The starting design is a 75-residue minibinder with three helices. Its helices gather around one helix of the target, an SRPBCC family protein from an Actinomycetes bacterium, while a loop runs alongside a target strand. All structures and binding outcomes here are computed, not measured.

Target: MTEPGSTREARTHIEASPETVYAMVSDLPRMGEWSPENRGGEWLDGATGPAVGAKFKGHNKRKGGWSTKVTVTAAEPGKELAFETGKGETRWRYRFEPSGGGVDVVESFEIVKVPGAIARSLTKVATGVPWEGREDDMQAGMEETLRRLKSAAEAGG

Starting design: LNEYFNEAEEDAKNIPFENYSLEVLKEGFEVFKRKMLREARKFGKSEEERRLYRELLERVERKFMKEIRKKEAEQ

The predicted pose of the binder on its target:
């Protein structure tokens, strides 16, 4: 059973500069190129890119469709990108650690608030996965995202 | 009412309805409703208790139907 504060992470090594990979990931409208779930989206309220406080509306599709509004909480080129959903229910983070001429990328999430019974039913229908399996599902999603990101970055981004 | 029902009413107040597609809202509510009815049969041992569970579900359903109708009008 998922509890508040639960965290998961995935990591990969990419033969590209930390700055290059950060630029790819932080361009959130492009997330659909590597995420199995997010299809991209748009910056809100006049924002044009990743800056602390910038808001972005992501559009997701699995079994059903849903949107997620996120607020950027860290945007340090080549080092860290972080954002949180809605009222801080889930926090997402990418860390970029220089390594051997390339970069080690660590993607993680923290579940800060566990959804209630109705929200769990909605999530199940939207994702096709019961809430009890959603953390594993998101783990697999992060691993796929990093795999696709690695392939894209190493092919010239 | 038990924890499940109390959680449901508070949860309904905080659902970000705008974030879900119409199809997810409709199907997701039906999934929730079926679960609520099953739980009400398990815990509604008296007529008074069954009435209270029914009334709770009706309030939650009215909120959901209002938001679904609003979203339908926007499409």
């Amino acid at each position: 059973m998922t509890e508040p504060g639960s965290t998961r992470e995935a990591r990969t090594h990419i033969e590209a500069s930390p700055e290059t990979v950060y630029a790819m990931v932080s361009d959130l409208p492009r997330m659909g190129e590597w995420s199995p779930e997010n299809r991209g989206g748009e910056w809100l309220d006049g924002a044009t890119g990743p800056a602390v406080g910038a808001k972005f509306k992501g559009h997701n599709k699995r079994k059903g469709g849903w949107s997620t509004k996120v607020t950027v909480t860290a945007a340090e080129p080549g080092k860290e990108l972080a954002f949180e959903t809605g009222k801080g229910e889930t926090r997402w983070r990418y860390r970029f650690e220089p390594s051997g001429g390339g970069v080690d990328v660590v993607e993680s999430f923290e579940i800060v608030k566990v959804p209630g019974a109705i929200a769990r039913s909605l999530t199940k229908v939207a994702t096709g996965v019961p809430w009890e399996g959603r953390e594993d599902d998101m783990q697999a999603g992060m691993e796929e995202t990093l795999r696709r990101l690695k392939s894209a970055a190493e092919a010239g981004g | 009412l038990n924890e499940y029902f109390n959680e449901a009413e508070e949860d309904a107040k905080n659902i970000p309805f705008e974030n879900y597609s119409l199809e997810v809202l409709k199907e997701g509510f039906e999934v929730f409703k079926r679960k609520m009815l099953r739980e009400a049969r398990k815990f509604g041992k008296s007529e008074e208790e069954r009435r209270l569970y029914r009334e709770l579900l009706e309030r939650v359903e009215r909120k959901f139907m209002k938001e679904i109708r609003k979203k339908e009008a926007e499409q």

Residues are the binder's unless marked as the target's. I15, F32 and F64 surround target I118, and V24 nestles against target G64, L122, V125 and A126. D11 hydrogen-bonds to the backbone at the start of the target helix, while N19 and S21 pair backbone to backbone with target S67 and G65. Each round is compared with the reference, the best design so far.

## Round 1

Problem: A variant has N to S at position 2, D to E at position 11 and Y to I at position 20. Tag its predicted binding: better, worse or tie.

Solution: Better, and all three swaps enter the reference. E11 keeps the hydrogen bonds to the backbone of target A117 and I118 and adds target A119. Its extra reach may help cap the helix, whose first turn exposes NH groups. I20 gives up tyrosine's contact with target W66, and position 2 stays off the interface. No swap can be credited alone.

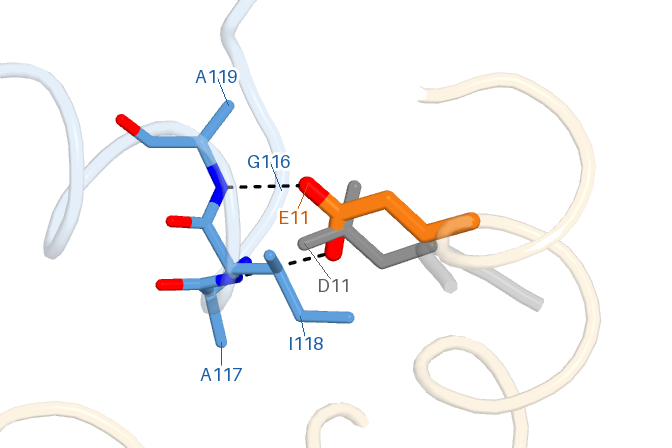
D to E at position 11 beside target G116 to A119, with the old side chain gray, the new one orange and target residues blue. Dashes in these pictures mark polar contacts in a single prediction; the description keeps to bonds found in a majority of the models.

## Round 2

Problem: With A to W at position 8, G to N at position 28 and V to H at position 31, predicted binding about equals the reference's. True or false?

Solution: False; it is predicted to be far worse. N28 gains a hydrogen bond to target S121, but H31 loses valine's contacts with target S121 and V125, and W8 only grazes the target. Larger side chains may fit this face poorly.

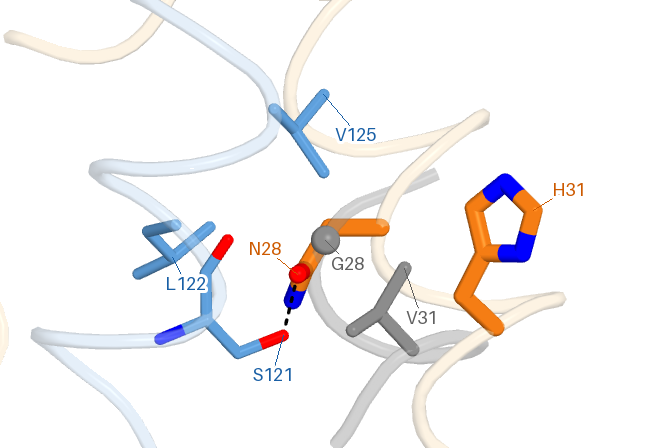
G to N at position 28 and V to H at position 31, with target S121, L122 and V125.

## Round 3

Problem: Do V to Q at positions 24 and 31 and F to Q at position 64 leave predicted affinity intact?

Solution: No, predicted affinity drops sharply. All three original residues lie against nonpolar side chains of the target helix, which plausibly suit polar glutamine badly. The variant cannot be placed reliably, so its contacts are unknown.

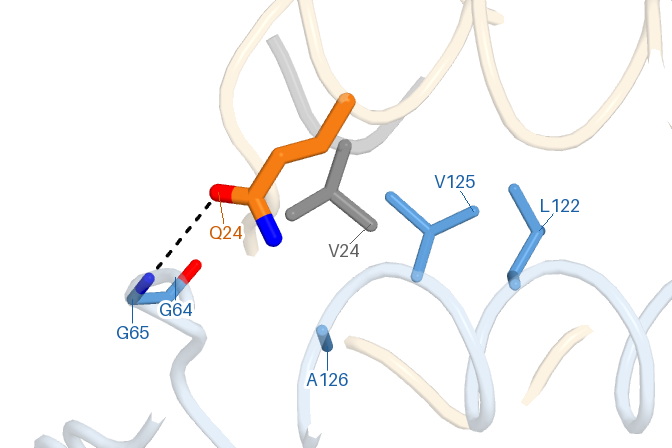
V to Q at position 24, with target G64, G65, L122, V125 and A126.

## Round 4

Problem: Is the variant with I to A at position 15 expected to bind less well than the reference?

Solution: Yes, less well in the prediction. Isoleucine rests on target I118 and L122, whereas alanine holds neither, probably because it is too short. New contacts from F17 and I20 apparently do not compensate.

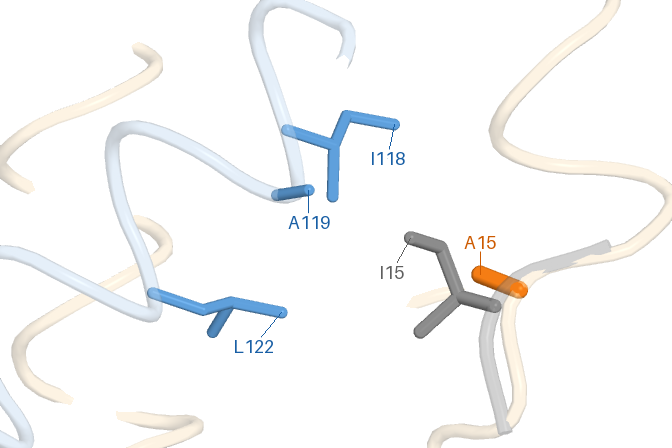
I to A at position 15, with target I118, A119 and L122.

## Round 5

Problem: A basic question: what does F to Y at position 64 do to predicted affinity?

Solution: It reduces it. The ring still meets target I118 and adds target L122, so the contacts offer no clear explanation. Placing a hydroxyl in nonpolar surroundings may be costly.

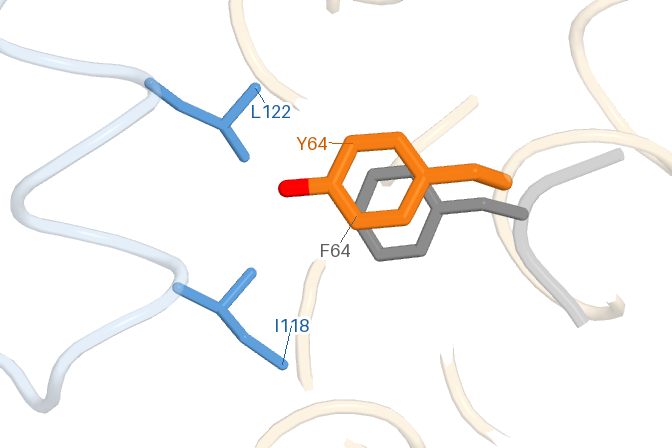
F to Y at position 64, with target I118 and L122.

## Round 6

Problem: Take N to R at position 19, E to L at position 27 and F to Y at position 64. Is modelled binding better, worse or tied?

Solution: Worse, by a wide margin. R19 keeps the backbone pairing with target S67, but loses the hydrogen bond to target K57 and brings a positive charge near target K69, suggesting repulsion. L27 touches target V125 as glutamate does. Y64, already unfavorable alone, shifts from target I118 to target L122.

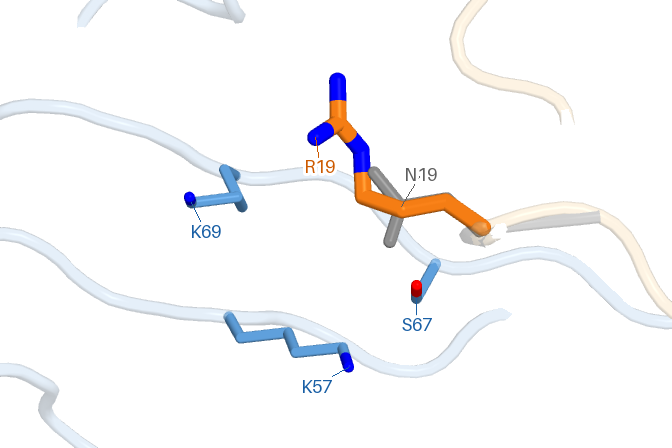
N to R at position 19, with target K57, S67 and K69.

## Round 7

Problem: The variant with V to T at position 24 and the reference are predicted to bind about equally. True or false?

Solution: False; the variant is predicted to bind worse. Threonine keeps target V125 and A126 but loses target G64 and L122. It resembles valine in shape, so polarity is the likely problem.

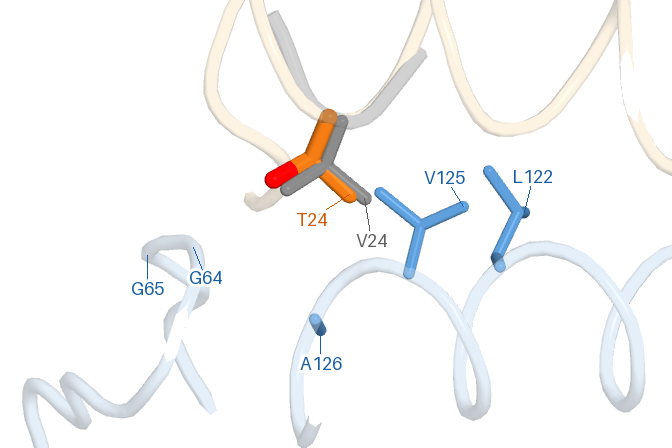
V to T at position 24, with target G64, G65, L122, V125 and A126.

## Round 8

Problem: Does computed affinity stay intact after E to S at position 11, E to D at position 18 and F to L at position 32?

Solution: No, it drops. The shorter S11 still bonds to the backbone of target A117 and I118 but misses target A119. L32 keeps target I118 and loses target A117, while position 18 has no lasting contact either way. Either loss could contribute.

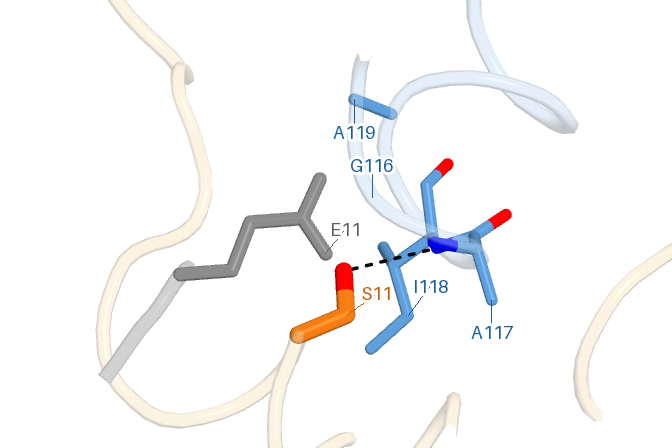
E to S at position 11, with target G116 to A119.

## Round 9

Problem: Is the variant with A to S at position 8 predicted to bind less well than the reference?

Solution: No, about as well, and the reference stays. Alanine only brushes target I118, and serine brushes target A117 and I118. So light a contact seems to tolerate a small polar group.

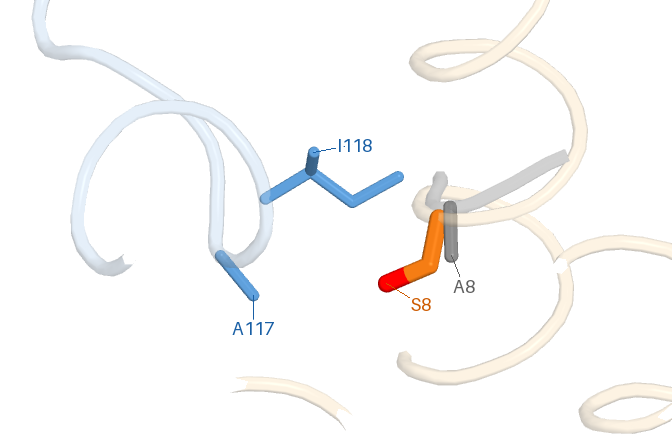
A to S at position 8, with target A117 and I118.

## Round 10

Problem: What does L to P at position 25 do to expected affinity?

Solution: It reduces it greatly. Leucine hardly reaches target L122, yet the variant has no dependable placement on the target. Proline lacks the backbone NH that a helix uses, so it probably distorts the binder's second helix next to V24.

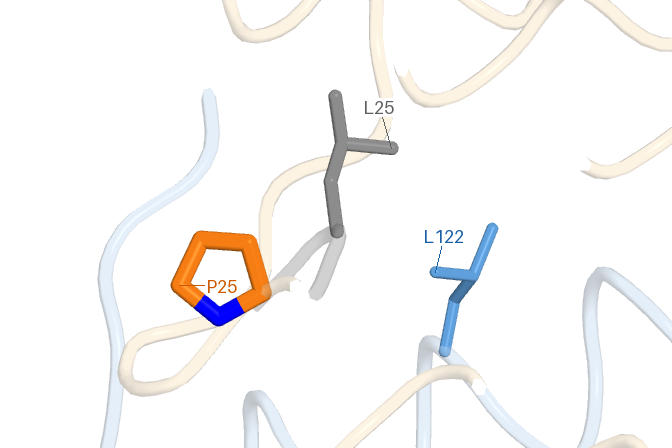
L to P at position 25 near target L122, with the variant laid onto the reference's pose.

## Round 11

Problem: Tag the predicted binding for I to F at position 15: better, worse or tie.

Solution: Better, and F15 joins the reference. Phenylalanine keeps target I118 and L122 and adds target A119, so its broad ring likely covers this nonpolar patch more fully. Elsewhere, Y4 gains a hydrogen bond to target S121, and E7 a salt bridge with target R120.

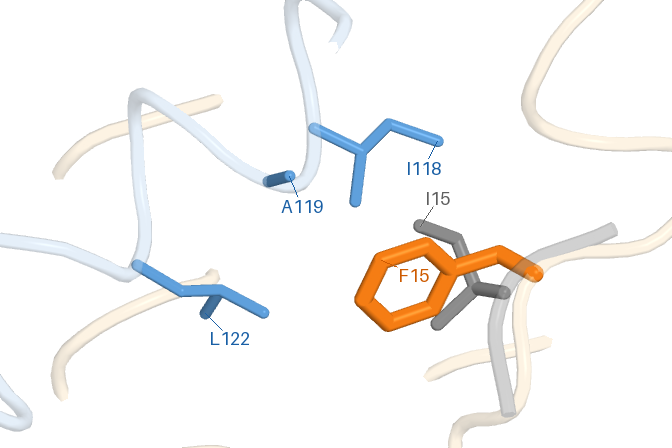
I to F at position 15, with target I118, A119 and L122.

## Round 12

Problem: With E to Q at position 7, E to W at position 11 and G to W at position 28, modelled binding about matches the reference's. True or false?

Solution: False; modelled binding is far worse. Q7 loses the salt bridge with target R120, and W11 loses the hydrogen bonds that cap the target helix. W28 touches much more of that helix than glycine does, apparently without repaying those losses.

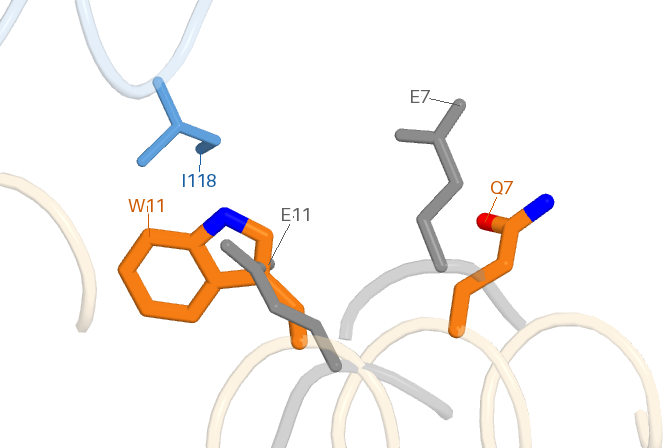
E to W at position 11 and E to Q at position 7, with target I118 and the old binder laid onto the new pose.

## Round 13

Problem: Do E to I at position 11, A to V at position 12 and F to Q at position 64 preserve predicted affinity?

Solution: No, it falls steeply. I11 touches target I118, but its side chain cannot hydrogen-bond. V12 loses alanine's faint touch on the same residue, and Q64 lets go of target I118 and L122. Lost capping and lost packing may both matter.

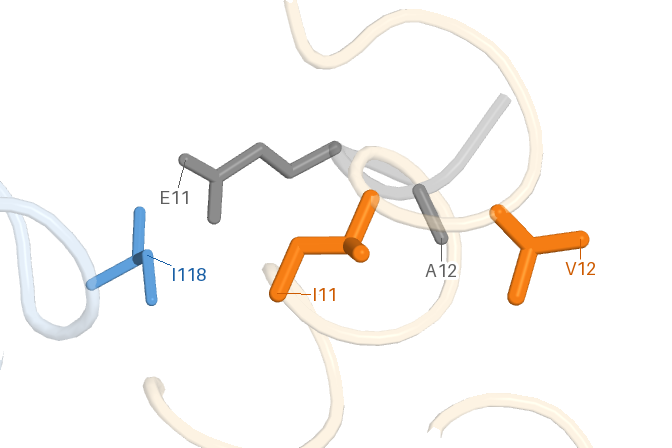
E to I at position 11 and A to V at position 12, with target I118 and the old binder laid onto the new pose.

## Round 14

Problem: Is the variant with E to L at position 7 expected to bind less well than the reference?

Solution: Yes, the prediction is weaker binding. Uncharged leucine cannot keep the salt bridge with target R120, and Y4 also loses target A117 and S121. The charge pair may help seat the binder's first helix.

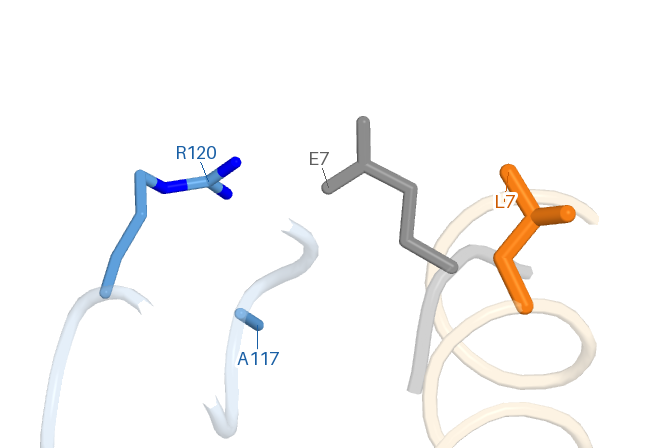
E to L at position 7, with target A117 and R120.

## Round 15

Problem: What do A to F at position 12, F to L at position 15 and F to I at position 32 do to computed affinity?

Solution: They reduce it. F12 finds no stable contact, L15 loses target A119, and I32 adds target L122. Thinner coverage at position 15 would fit earlier rounds, but the swaps are not separated here.

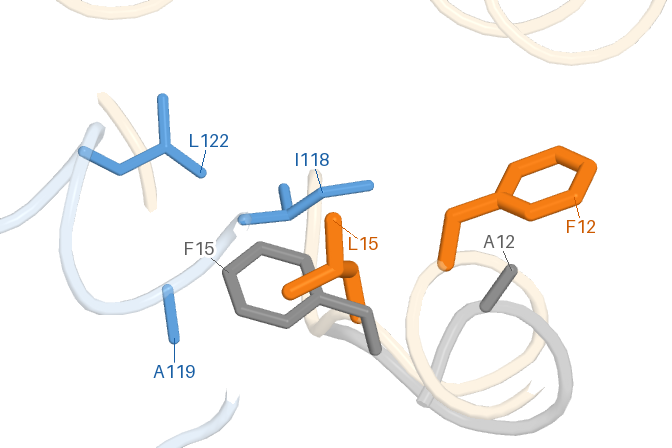
F to L at position 15 and A to F at position 12, with target I118, A119 and L122.

## Round 16

Problem: Better, worse or tie: which tag fits predicted binding after F to Y at position 15?

Solution: Worse. Both rings meet target I118, A119 and L122, but the links from Y4 to target S121 and from E7 to target R120 disappear. The hydroxyl may suit the nonpolar patch poorly and nudge the binder.

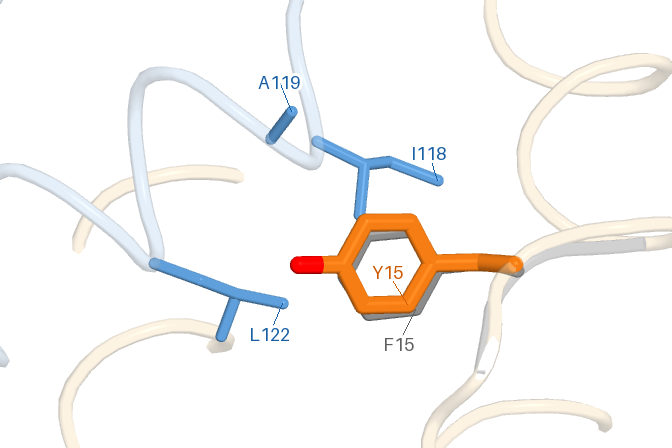
F to Y at position 15, with target I118, A119 and L122.

## Round 17

Problem: E to P at position 11, S to K at position 21 and E to D at position 23 leave predicted binding about equal. True or false?

Solution: False; it is predicted to be much worse. P11 loses the hydrogen bonds to the target helix and may bend its own. K21 keeps the backbone pairing with target G65 but loses serine's additional bond to it. Position 23 remains at the fringe.

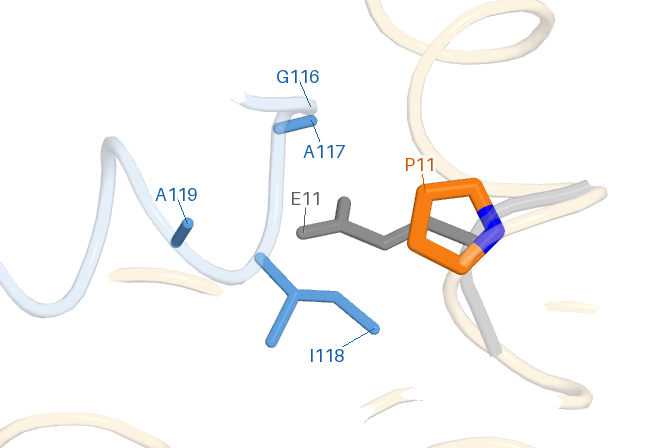
E to P at position 11, with target G116 to A119.

## Round 18

Problem: Do E to D at position 23, E to K at position 27 and F to L at position 64 leave expected affinity intact?

Solution: No, it drops. L64 no longer reaches target I118 or L122, a plausible contributor. K27 keeps the contact with target V125 but reverses a charge near a lysine-rich part of the target, and D23 loses glutamate's glancing contacts there.

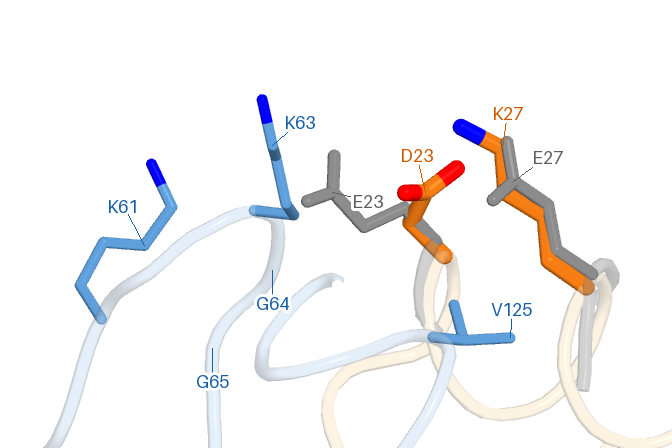
E to K at position 27 and E to D at position 23, with target K61, K63, G64, G65 and V125.

## Round 19

Problem: Is the variant with N to E at position 14 predicted to bind less well than the reference?

Solution: No, about as well, and the swap is not kept. Asparagine has no lasting target contact, whereas glutamate forms a salt bridge with target K87. The cost of drawing both charges away from water may cancel the gain.

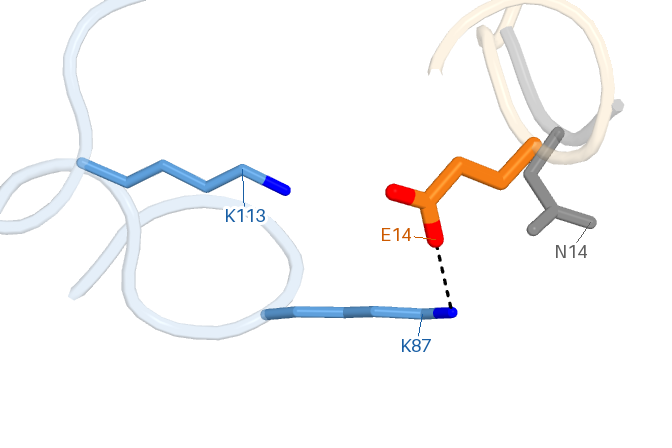
N to E at position 14, with target K87 and K113.

## What this target wants

The best design overall comes from round 11: LSEYFNEAEEEAKNFPFENISLEVLKEGFEVFKRKMLREARKFGKSEEERRLYRELLERVERKFMKEIRKKEAEQ

It carries N to S at position 2, D to E at position 11, I to F at position 15 and Y to I at position 20. It is predicted to bind far better than the start, with a confidently modelled interface.

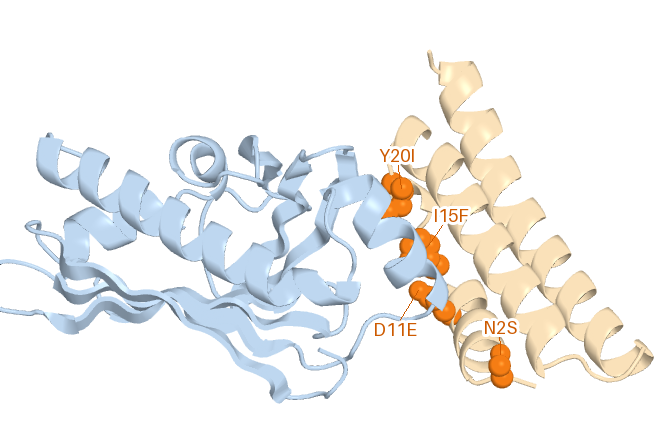
The final complex, with the target pale blue, the binder pale orange and side chains that differ from the start as orange spheres.

The predictions favor a nonpolar cradle around target I118, L122 and V125. Single swaps support phenylalanine at positions 15 and 64 and valine at position 24, and a hydroxyl is unfavorable at each. V31 and F32 complete the cradle, though they change only alongside other residues.

Around that core, the predictions favor well-placed polar groups: E7 facing target R120 and, on evidence from combined swaps, E11 capping the target helix and N19 and S21 pairing with the target strand. They argue against proline within the binder's helices and, less certainly, against bulk at position 28 or positive charges near the target's lysines. An added contact is not enough by itself to improve predicted binding.